Substitutions in an antibody Fv modelled against a bacterial Hpt domain

The starting design is an antibody Fv that sits on a largely helical surface of an Hpt domain-containing protein from a Lachnospiraceae bacterium. All structures and outcomes described here reflect how a structure prediction model sees the interface, and none comes from an experiment.

Target: MSDRLFRESDGIDEDTCLSMYDNSYDFYKLVLESFMNDMEKAVNGMKEHFAAEDAENYRIFVHGLKGVGGSAGATHLVEMATQSNALIKEGKWEEAAKFHEPIINELERLREIIPERIRSHTGQ

Starting design: VH: EVQLVESGGGLVQPGGSLRLSCAASGFDLRRVILHWVRQAPGKGLEWVAYIAPFVGKTSYADSVKGRFTISADTSKNTAYLQMNSLRAEDTAVYYCARLVQETRGNEPYNYWGQGTLVTVSS VL: DIQMTQSPSSLSASVGDRVTITCRASQSVEKYLAWYQQKPGKAPKLLIYSASNLQSGVPSRFSGSGSGTDFTLTISSLQPEDFATYYCQQLYEEPFTFGQGTKVEIK

A model of the two together, with the target as the first chain:
């Protein structure tokens, strides 16, 4: 029996992802590895442009998180990124900025969890 | 029904180039890992490369790194192996394959094409 | 790279014999080990995945065992259709290397 990759408390929609990926854990793990790299870039880019109050360039990173987060099953991240992105598009930077710290915190949480779950699933 | 059909093999001189195709049907090539495996006449199997188009990842065996390029055209559901600077030791039947070992249902996917012969000879 | 060494390179056996083929990895591949059967002019056919799991449709006379570095494929009672070449492959890390093969011939 192939055990689940994530615990329910991890907040990752593993079932939807595996349905999209032909039930392949081999493929899903490659998606998760790619997501890890994208999260690192997003954290750095978001921090830079948040400090500069550069809403246009900030939005590029937040918009990207919608896509890559959805591919990984990171539903809470996607919800926050979607709201922030929409607010920036409406010119509501101050409201969008309230999602900055929650999004960064979620990215950091996932960066710690995902490698551990991958190691545990492969028998390490 | 899952099918993989290789084409583009043939005779080529050392130093030459050749492009192999792997036409896929019955699944979306974008969301899989597709491998190339080769077998020299009378010899064993050698893993060559893979591509995972959705994540933009490729990987190569050292014996072909820098000379071979794997790619995919997802609109045509077809993968390619561009082989440059060909050598006699590249002579082989080339297979494309799905080699998925871990699945949620604990049923692996293992699908191979029929193979296409590449001969590198003066 | 992880080298996979099969033993023996070839063997001769009679119908009904118990056949044992071994595969040794140069470093641990955990259970990420597959066994294939190949007949002339055909693509390889998966027999065993994850070291010990029998692929659907493969006769129960085939079995796999081992983990880490030492693996065994066993055919409990050899049949005429089992004369072929057998390969192991590790799927633990890139490059996903094969053993050199074991040819099983009729005695």
């Amino acid at each position: 029996m192939s055990d689940r990759l994530f615990r329910e408390s991890d907040g990752i929609d593993e079932d939807t992802c595996l349905s999209m990926y032909d039930n392949s854990y081999d493929f899903y793990k490659l998606v998760l590895e790619s997501f890890m790299n994208d999260m690192e870039k997003a954290v750095n880019g978001m921090k830079e442009h948040f400090a500069a109050e550069d809403a246009e360039n900030y939005r590029i990173f937040v918009h990207g998180l919608k896509g890559v987060g959805g591919s990984a099953g990171a539903t809470h991240l996607v919800e926050m990124a979607t709201q922030s992105n929409a607010l920036i598009k409406e010119g509501k930077w101050e409201e969008a900025a309230k999602f900055h710290e929650p999004i960064i915190n979620e990215l950091e949480r996932l960066r710690e969890i995902i490698p551990e779950r991958i190691r545990s699933h492969t028998g390490q | 029904e899952v099918q993989l059909v290789e084409s583009g093999g043939g005779l080529v001189q050392p130093g030459g180039s050749l492009r192999l195709s792997c036409a896929a049907s019955g699944f979306d090539l974008r969301r899989v890992i597709l491998h190339w495996v080769r077998q020299a006449p009378g010899k064993g199997l050698e893993w060559v490369a893979y591509i995972a188009p959705f994540v933009g990842k490729t990987s190569y065996a050292d014996s072909v790194k820098g000379r071979f390029t794997i790619s995919a055209d997802t609109s045509k559901n077809t993968a390619y192996l561009q082989m440059n600077s060909l050598r006699a030791e590249d002579t082989a039947v080339y297979y494309c394959a799905r080699l998925v070992q871990e699945t949620r249902g604990n049923e692996p996917y293992n699908y191979w094409g029929q193979g296409t012969l590449v001969t590198v000879s003066s | 790279d992880i080298q996979m060494t099969q033993s023996p390179s070839s063997l001769s056996a009679s119908v009904g014999d118990r056949v044992t083929i071994t595969c040794r990895a140069s470093q641990s591949v955990e259970k990420y080990l597959a066994w294939y059967q190949q007949k002339p002019g055909k693509a390889p056919k998966l027999l065993i995945y994850s070291a010990s799991n029998l692929q659907s449709g493969v006769p129960s006379r085939f079995s796999g065992s081992g983990s880490g570095t030492d693996f065994t494929l066993t055919i409990s009672s050899l049949q005429p259709e089992d004369f072929a070449t057998y390969y192991c492959q590790q799927l633990y890390e890139e490059p996903f290397t094969f053993g050199q093969g074991t040819k099983v011939e009729i005695k």

Numbering runs sequentially along each chain. Heavy-chain CDR-H1 and CDR-H2 cover a hydrophobic patch formed by target Y21, F27, L30 and V31. CDR-H3 follows the polar target loop from D22 to S24 and reaches the adjoining helices, while the light chain meets the target's C-terminal tail. Each variant is built on and compared with the baseline, the best design so far.

1. Light-chain Y32E sharply decreases predicted affinity. In the baseline, this CDR-L1 tyrosine rests against target T122 and hydrogen-bonds to its backbone. The variant has no reliable pose, so the glutamate's contacts are unknown. An added negative charge may be unwelcome beside a target surface that already carries acidic groups.

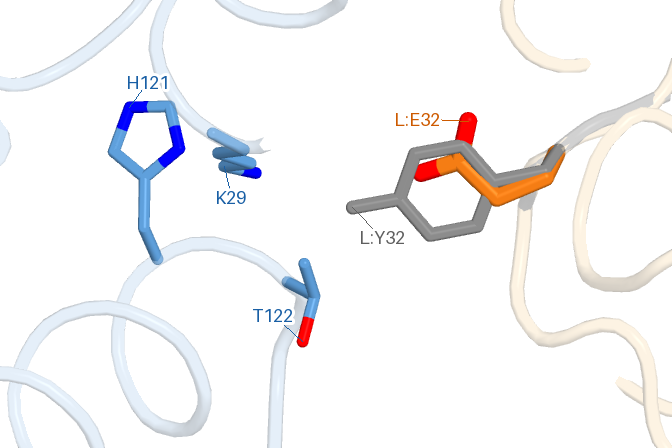
Light-chain Y32E laid onto the baseline pose near target K29, H121 and T122, with the old side chain gray, the new one orange and target residues blue. These views use one predicted model apiece and draw its polar contacts as dashes; a bond that most other predictions lack is treated as absent in the text.

2. Heavy-chain V32W+I33H+K57V ranks far lower. Heavy-chain I33 lies against target D26, F27 and L30, whereas V32 only grazes target F27 and K57 grazes target L30 and E33. The model cannot place the variant with confidence. A polar histidine could disturb the hydrophobic packing, or the tryptophan could crowd CDR-H1, but their effects cannot be separated.

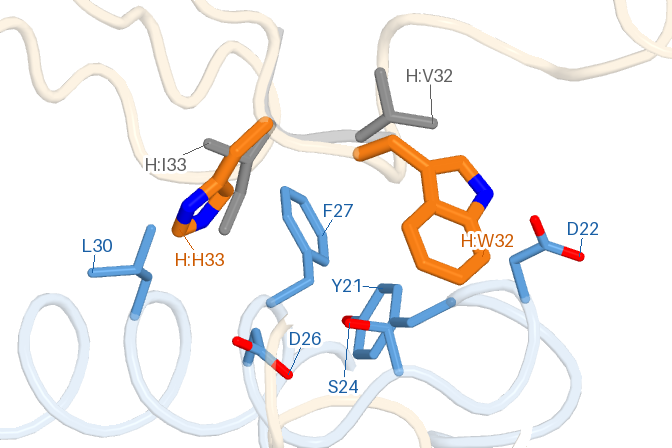
Heavy-chain I33H and V32W laid onto the baseline pose beside target D26, F27 and L30.

3. Heavy-chain A52P+T103P with light-chain Y32Q is a much poorer predicted binder. Originally, heavy-chain A52 contacts target F27, heavy-chain T103 brushes target N23 and Y25, and light-chain Y32 holds target T122. No dependable pose emerges. Proline restricts the backbone and removes an amide hydrogen, so either heavy-chain loop might be distorted, although the glutamine may also contribute.

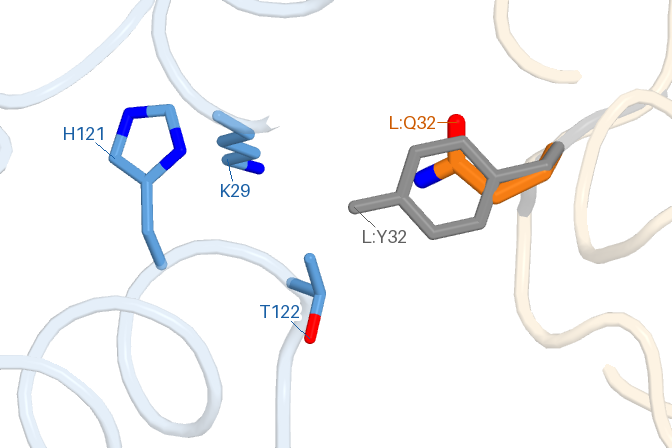
Light-chain Y32Q laid onto the baseline pose near target K29, H121 and T122.

4. Heavy-chain Y50W+R104A+Y109A is predicted to diminish binding greatly. In the baseline, heavy-chain R104 forms a salt bridge with target D15, hydrogen-bonds to target S19 and N23, and lies along target L18. Heavy-chain Y109 engages target D22, and Y50 covers target L30. The variant's placement is uncertain. Alanines cannot supply those side-chain interactions, which is a plausible cause, but no substitution is isolated here.

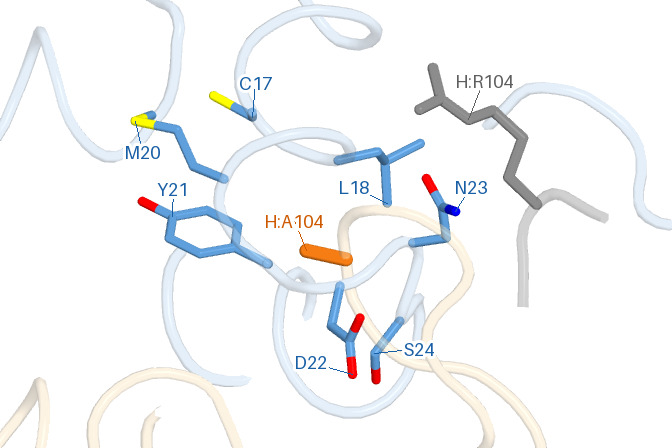
Heavy-chain R104A laid onto the baseline pose near target L18, D22 and N23.

5. With heavy-chain Y50K alone, predicted affinity falls steeply. The tyrosine ring in CDR-H2 sits on target L30, and the lysine variant yields no trustworthy pose. A flexible, charged side chain is probably a poor substitute for a flat ring over an exposed leucine. The starting design remains the baseline.

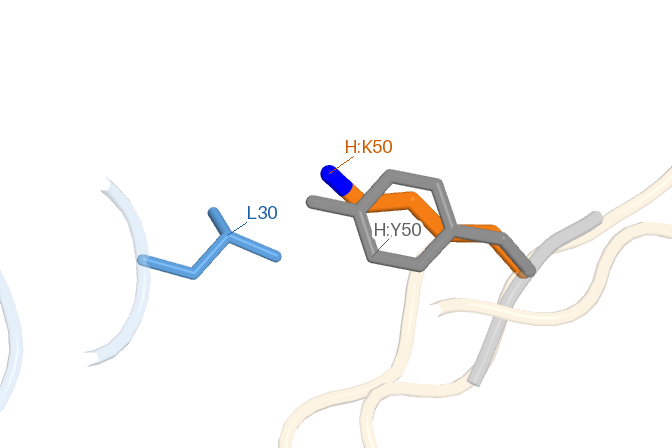
Heavy-chain Y50K laid onto the baseline pose beside target L30.

6. Heavy-chain R31F+F54L+G56S ranks higher and becomes the baseline. Where heavy-chain R31 touched target F27, the phenylalanine packs against target M20 and Y21, suitably greasy partners for an aromatic ring. Heavy-chain L54 keeps the contacts with target Y21 and F27 but loses that with target S71. Neither glycine nor serine at heavy-chain position 56 makes a lasting contact. Wider hydrophobic coverage may explain the gain, which belongs to the set as a whole.

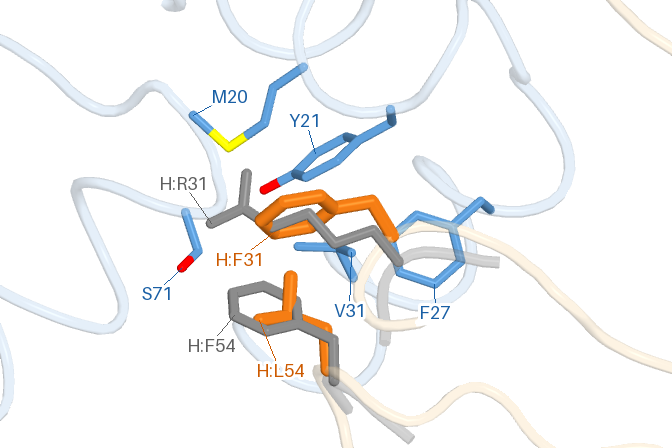
Heavy-chain F54L and R31F among target M20, Y21, F27 and S71.

7. Heavy-chain Q101D makes a far poorer predicted binder. The baseline glutamine, in CDR-H3, hydrogen-bonds to target D26 through its backbone, and the variant cannot be positioned confidently. Aspartate could in principle keep a backbone bond, so that contact does not explain the result. Repulsion from target D26 is possible in this particular setting.

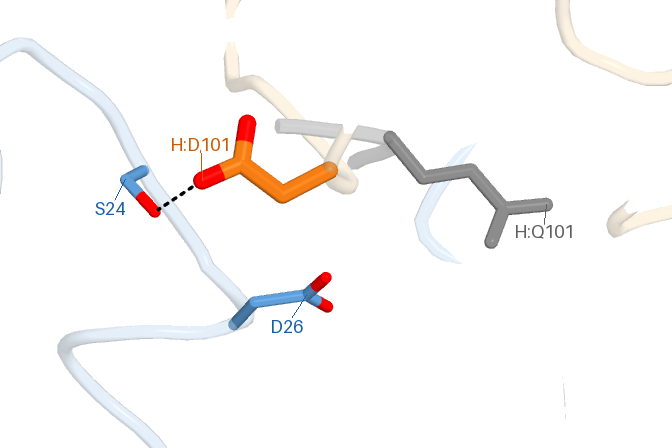
Heavy-chain Q101D beside target S24 and D26.

8. Light-chain Y32R is predicted to boost binding greatly and is carried forward. In the current baseline, the tyrosine only skims target H121, T122 and G123. Arginine instead forms a salt bridge with target D26. Heavy-chain Q101 exchanges its backbone bond to that aspartate for packing and gains a hydrogen bond to target S24, while heavy-chain E102 settles against target Y25. Charge complementarity is the likely benefit, and it would also account for the opposite effect of glutamate at this position.

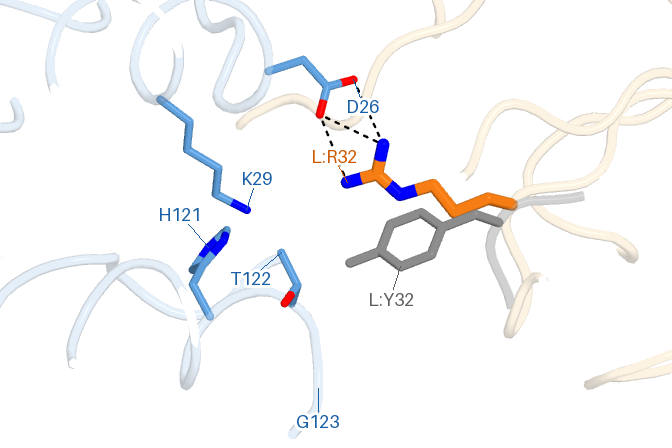
Light-chain Y32R with target D26, K29 and H121 to G123.

9. Predicted affinity decreases greatly with heavy-chain R104A alone. Alanine retains the backbone hydrogen bond and packing with target N23. It gives up the salt bridge to target D15, the side-chain bonds to target S19 and N23, and the packing on target L18 and Y25. Heavy-chain Q101 and T103 also lose contacts, although V100 gains one with target S24. The arginine's reach and charged tip therefore appear to anchor CDR-H3.

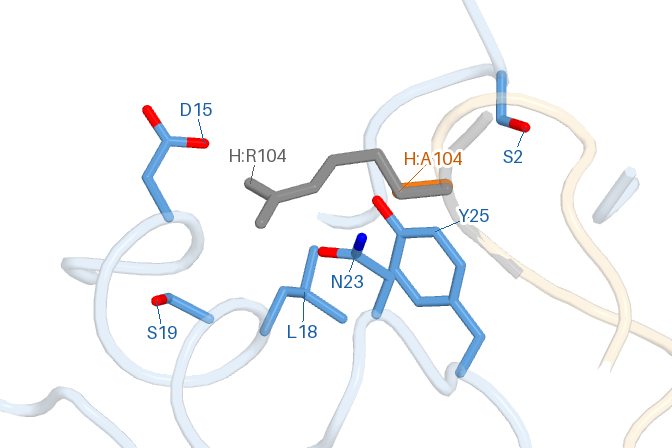
Heavy-chain R104A with target D15, L18, S19, N23 and Y25.

10. Heavy-chain I33Y ranks far below the baseline. Isoleucine fits against target D26, F27 and L30, but tyrosine touches only F27, and the Fv adopts a different pose. The long ring and its hydroxyl are probably too large for the space that the compact, branched side chain fills.

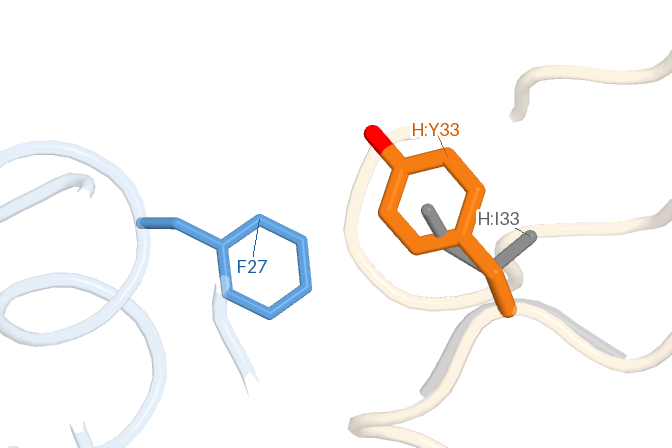
Heavy-chain I33Y near target F27, with the baseline laid onto the variant's pose.

11. Heavy-chain I33F+L54A+N106H is predicted to diminish binding substantially. Heavy-chain F33 keeps the isoleucine's partners, while A54 retains target F27 but no longer reaches target Y21. Heavy-chain H106 lies on target N23, where the asparagine lay on target M1. Hydrogen bonds from heavy-chain T103 to target S2 and from heavy-chain Y109 to target D22 disappear. Thinner hydrophobic coverage and a disturbed CDR-H3 may both matter, so the phenylalanine cannot be singled out.

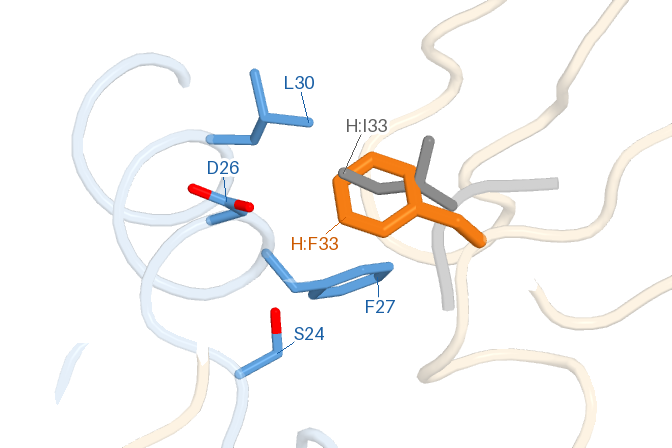
Heavy-chain I33F beside target S24, D26, F27 and L30.

12. Heavy-chain P53A+V100P+Q101D increases predicted affinity and becomes the baseline. Heavy-chain position 53 has no persistent target contact before or after, and P100 gives up the valine's glancing contact with target D26. Heavy-chain D101 keeps the hydrogen bond to target S24 and adds packing there, though it lies against the like-charged target D26. Heavy-chain Y109 loses its hydrogen bonds to target D22. These contacts do not readily explain the gain. Q101D was costly in variant 7, so context matters: light-chain R32 may now offset the charge, or the proline may shape the loop to accommodate it.

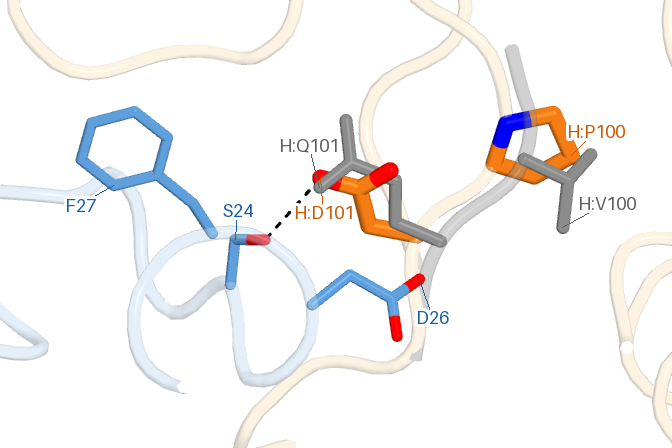
Heavy-chain Q101D and V100P near target S24, D26 and F27.

13. Heavy-chain A52M+R104F with light-chain E30H ranks much lower. In the baseline, heavy-chain A52 sits on target F27, heavy-chain R104 bridges to target D15, and light-chain E30 only brushes target T122. The variant has no convincing pose. Phenylalanine supplies bulk without arginine's charge or side-chain hydrogen bonds, and methionine may crowd target F27, but the individual costs are unknown.

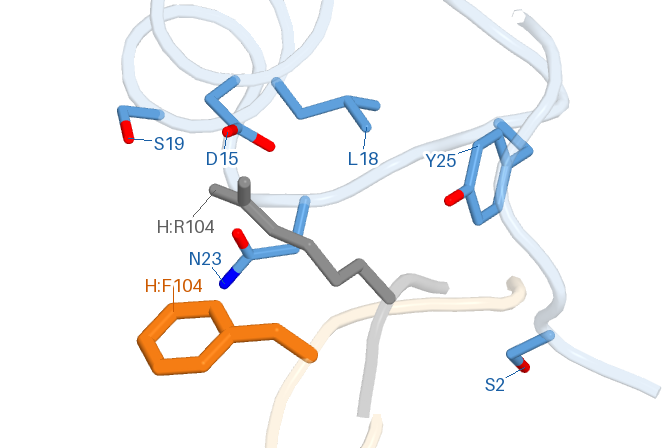
Heavy-chain R104F laid onto the baseline pose near target D15, L18, S19, N23 and Y25.

14. Heavy-chain Y50M+L54Y+D101N is a far poorer predicted binder. Heavy-chain M50 scarcely reaches target L30, which the tyrosine covered. Heavy-chain Y54 keeps target Y21 and F27 and adds a hydrogen bond to target S71, while heavy-chain N101 retains the bond to target S24 without the charge opposing target D26. Heavy-chain F31 and Y109 gain contacts, and R104 gains a hydrogen bond to target D15 but leaves target Y25. Weaker packing on target L30 would agree with variant 5, yet the contacts explain so large a decline poorly.

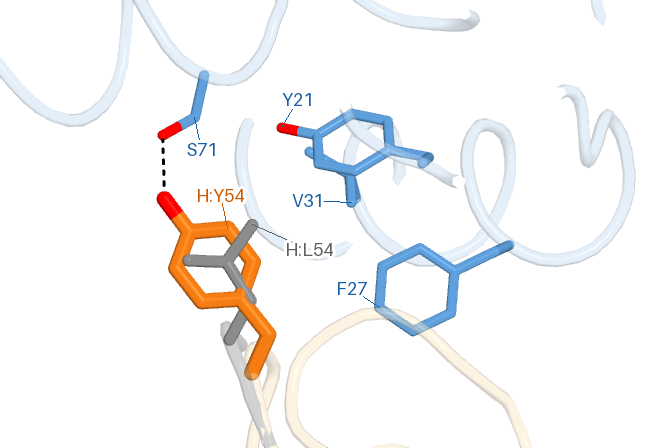
Heavy-chain L54Y with target Y21, F27, V31 and S71.

The best design is variant 12, which carries heavy-chain R31F+P53A+F54L+G56S+V100P+Q101D and light-chain Y32R. It ranks far higher than the starting design, and its interface is predicted with confidence.

Final design: VH: EVQLVESGGGLVQPGGSLRLSCAASGFDLRFVILHWVRQAPGKGLEWVAYIAALVSKTSYADSVKGRFTISADTSKNTAYLQMNSLRAEDTAVYYCARLPDETRGNEPYNYWGQGTLVTVSS VL: DIQMTQSPSSLSASVGDRVTITCRASQSVEKRLAWYQQKPGKAPKLLIYSASNLQSGVPSRFSGSGSGTDFTLTISSLQPEDFATYYCQQLYEEPFTFGQGTKVEIK

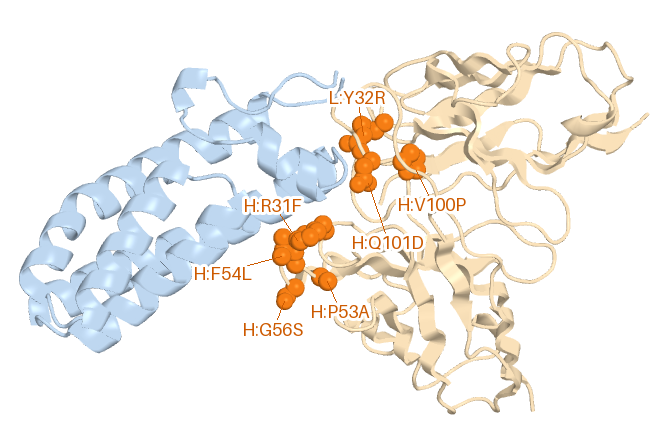
The final complex, with the target pale blue, the Fv pale orange and side chains that differ from the start as orange spheres.

Against this target, the predictions favor positive charges facing the exposed aspartates. Heavy-chain R104 at target D15 and light-chain R32 at target D26 have the clearest support. Heavy-chain R98 also pairs with target D22, and heavy-chain E102 with target K29, although neither was varied.

On the hydrophobic patch, the predictions favor a close fit: compact heavy-chain I33 against target F27 and L30, and aromatic heavy-chain Y50 over target L30. Heavy-chain F31, A52 and L54 complete the coverage of target M20, Y21 and F27, but were varied only in combinations.

The predictions disfavor truncating heavy-chain R104, placing tyrosine at heavy-chain position 33 or lysine at position 50, and putting an acid at light-chain position 32. Aspartate at heavy-chain position 101 is favored only in company with light-chain R32 and heavy-chain A53 and P100, and should not be transferred alone.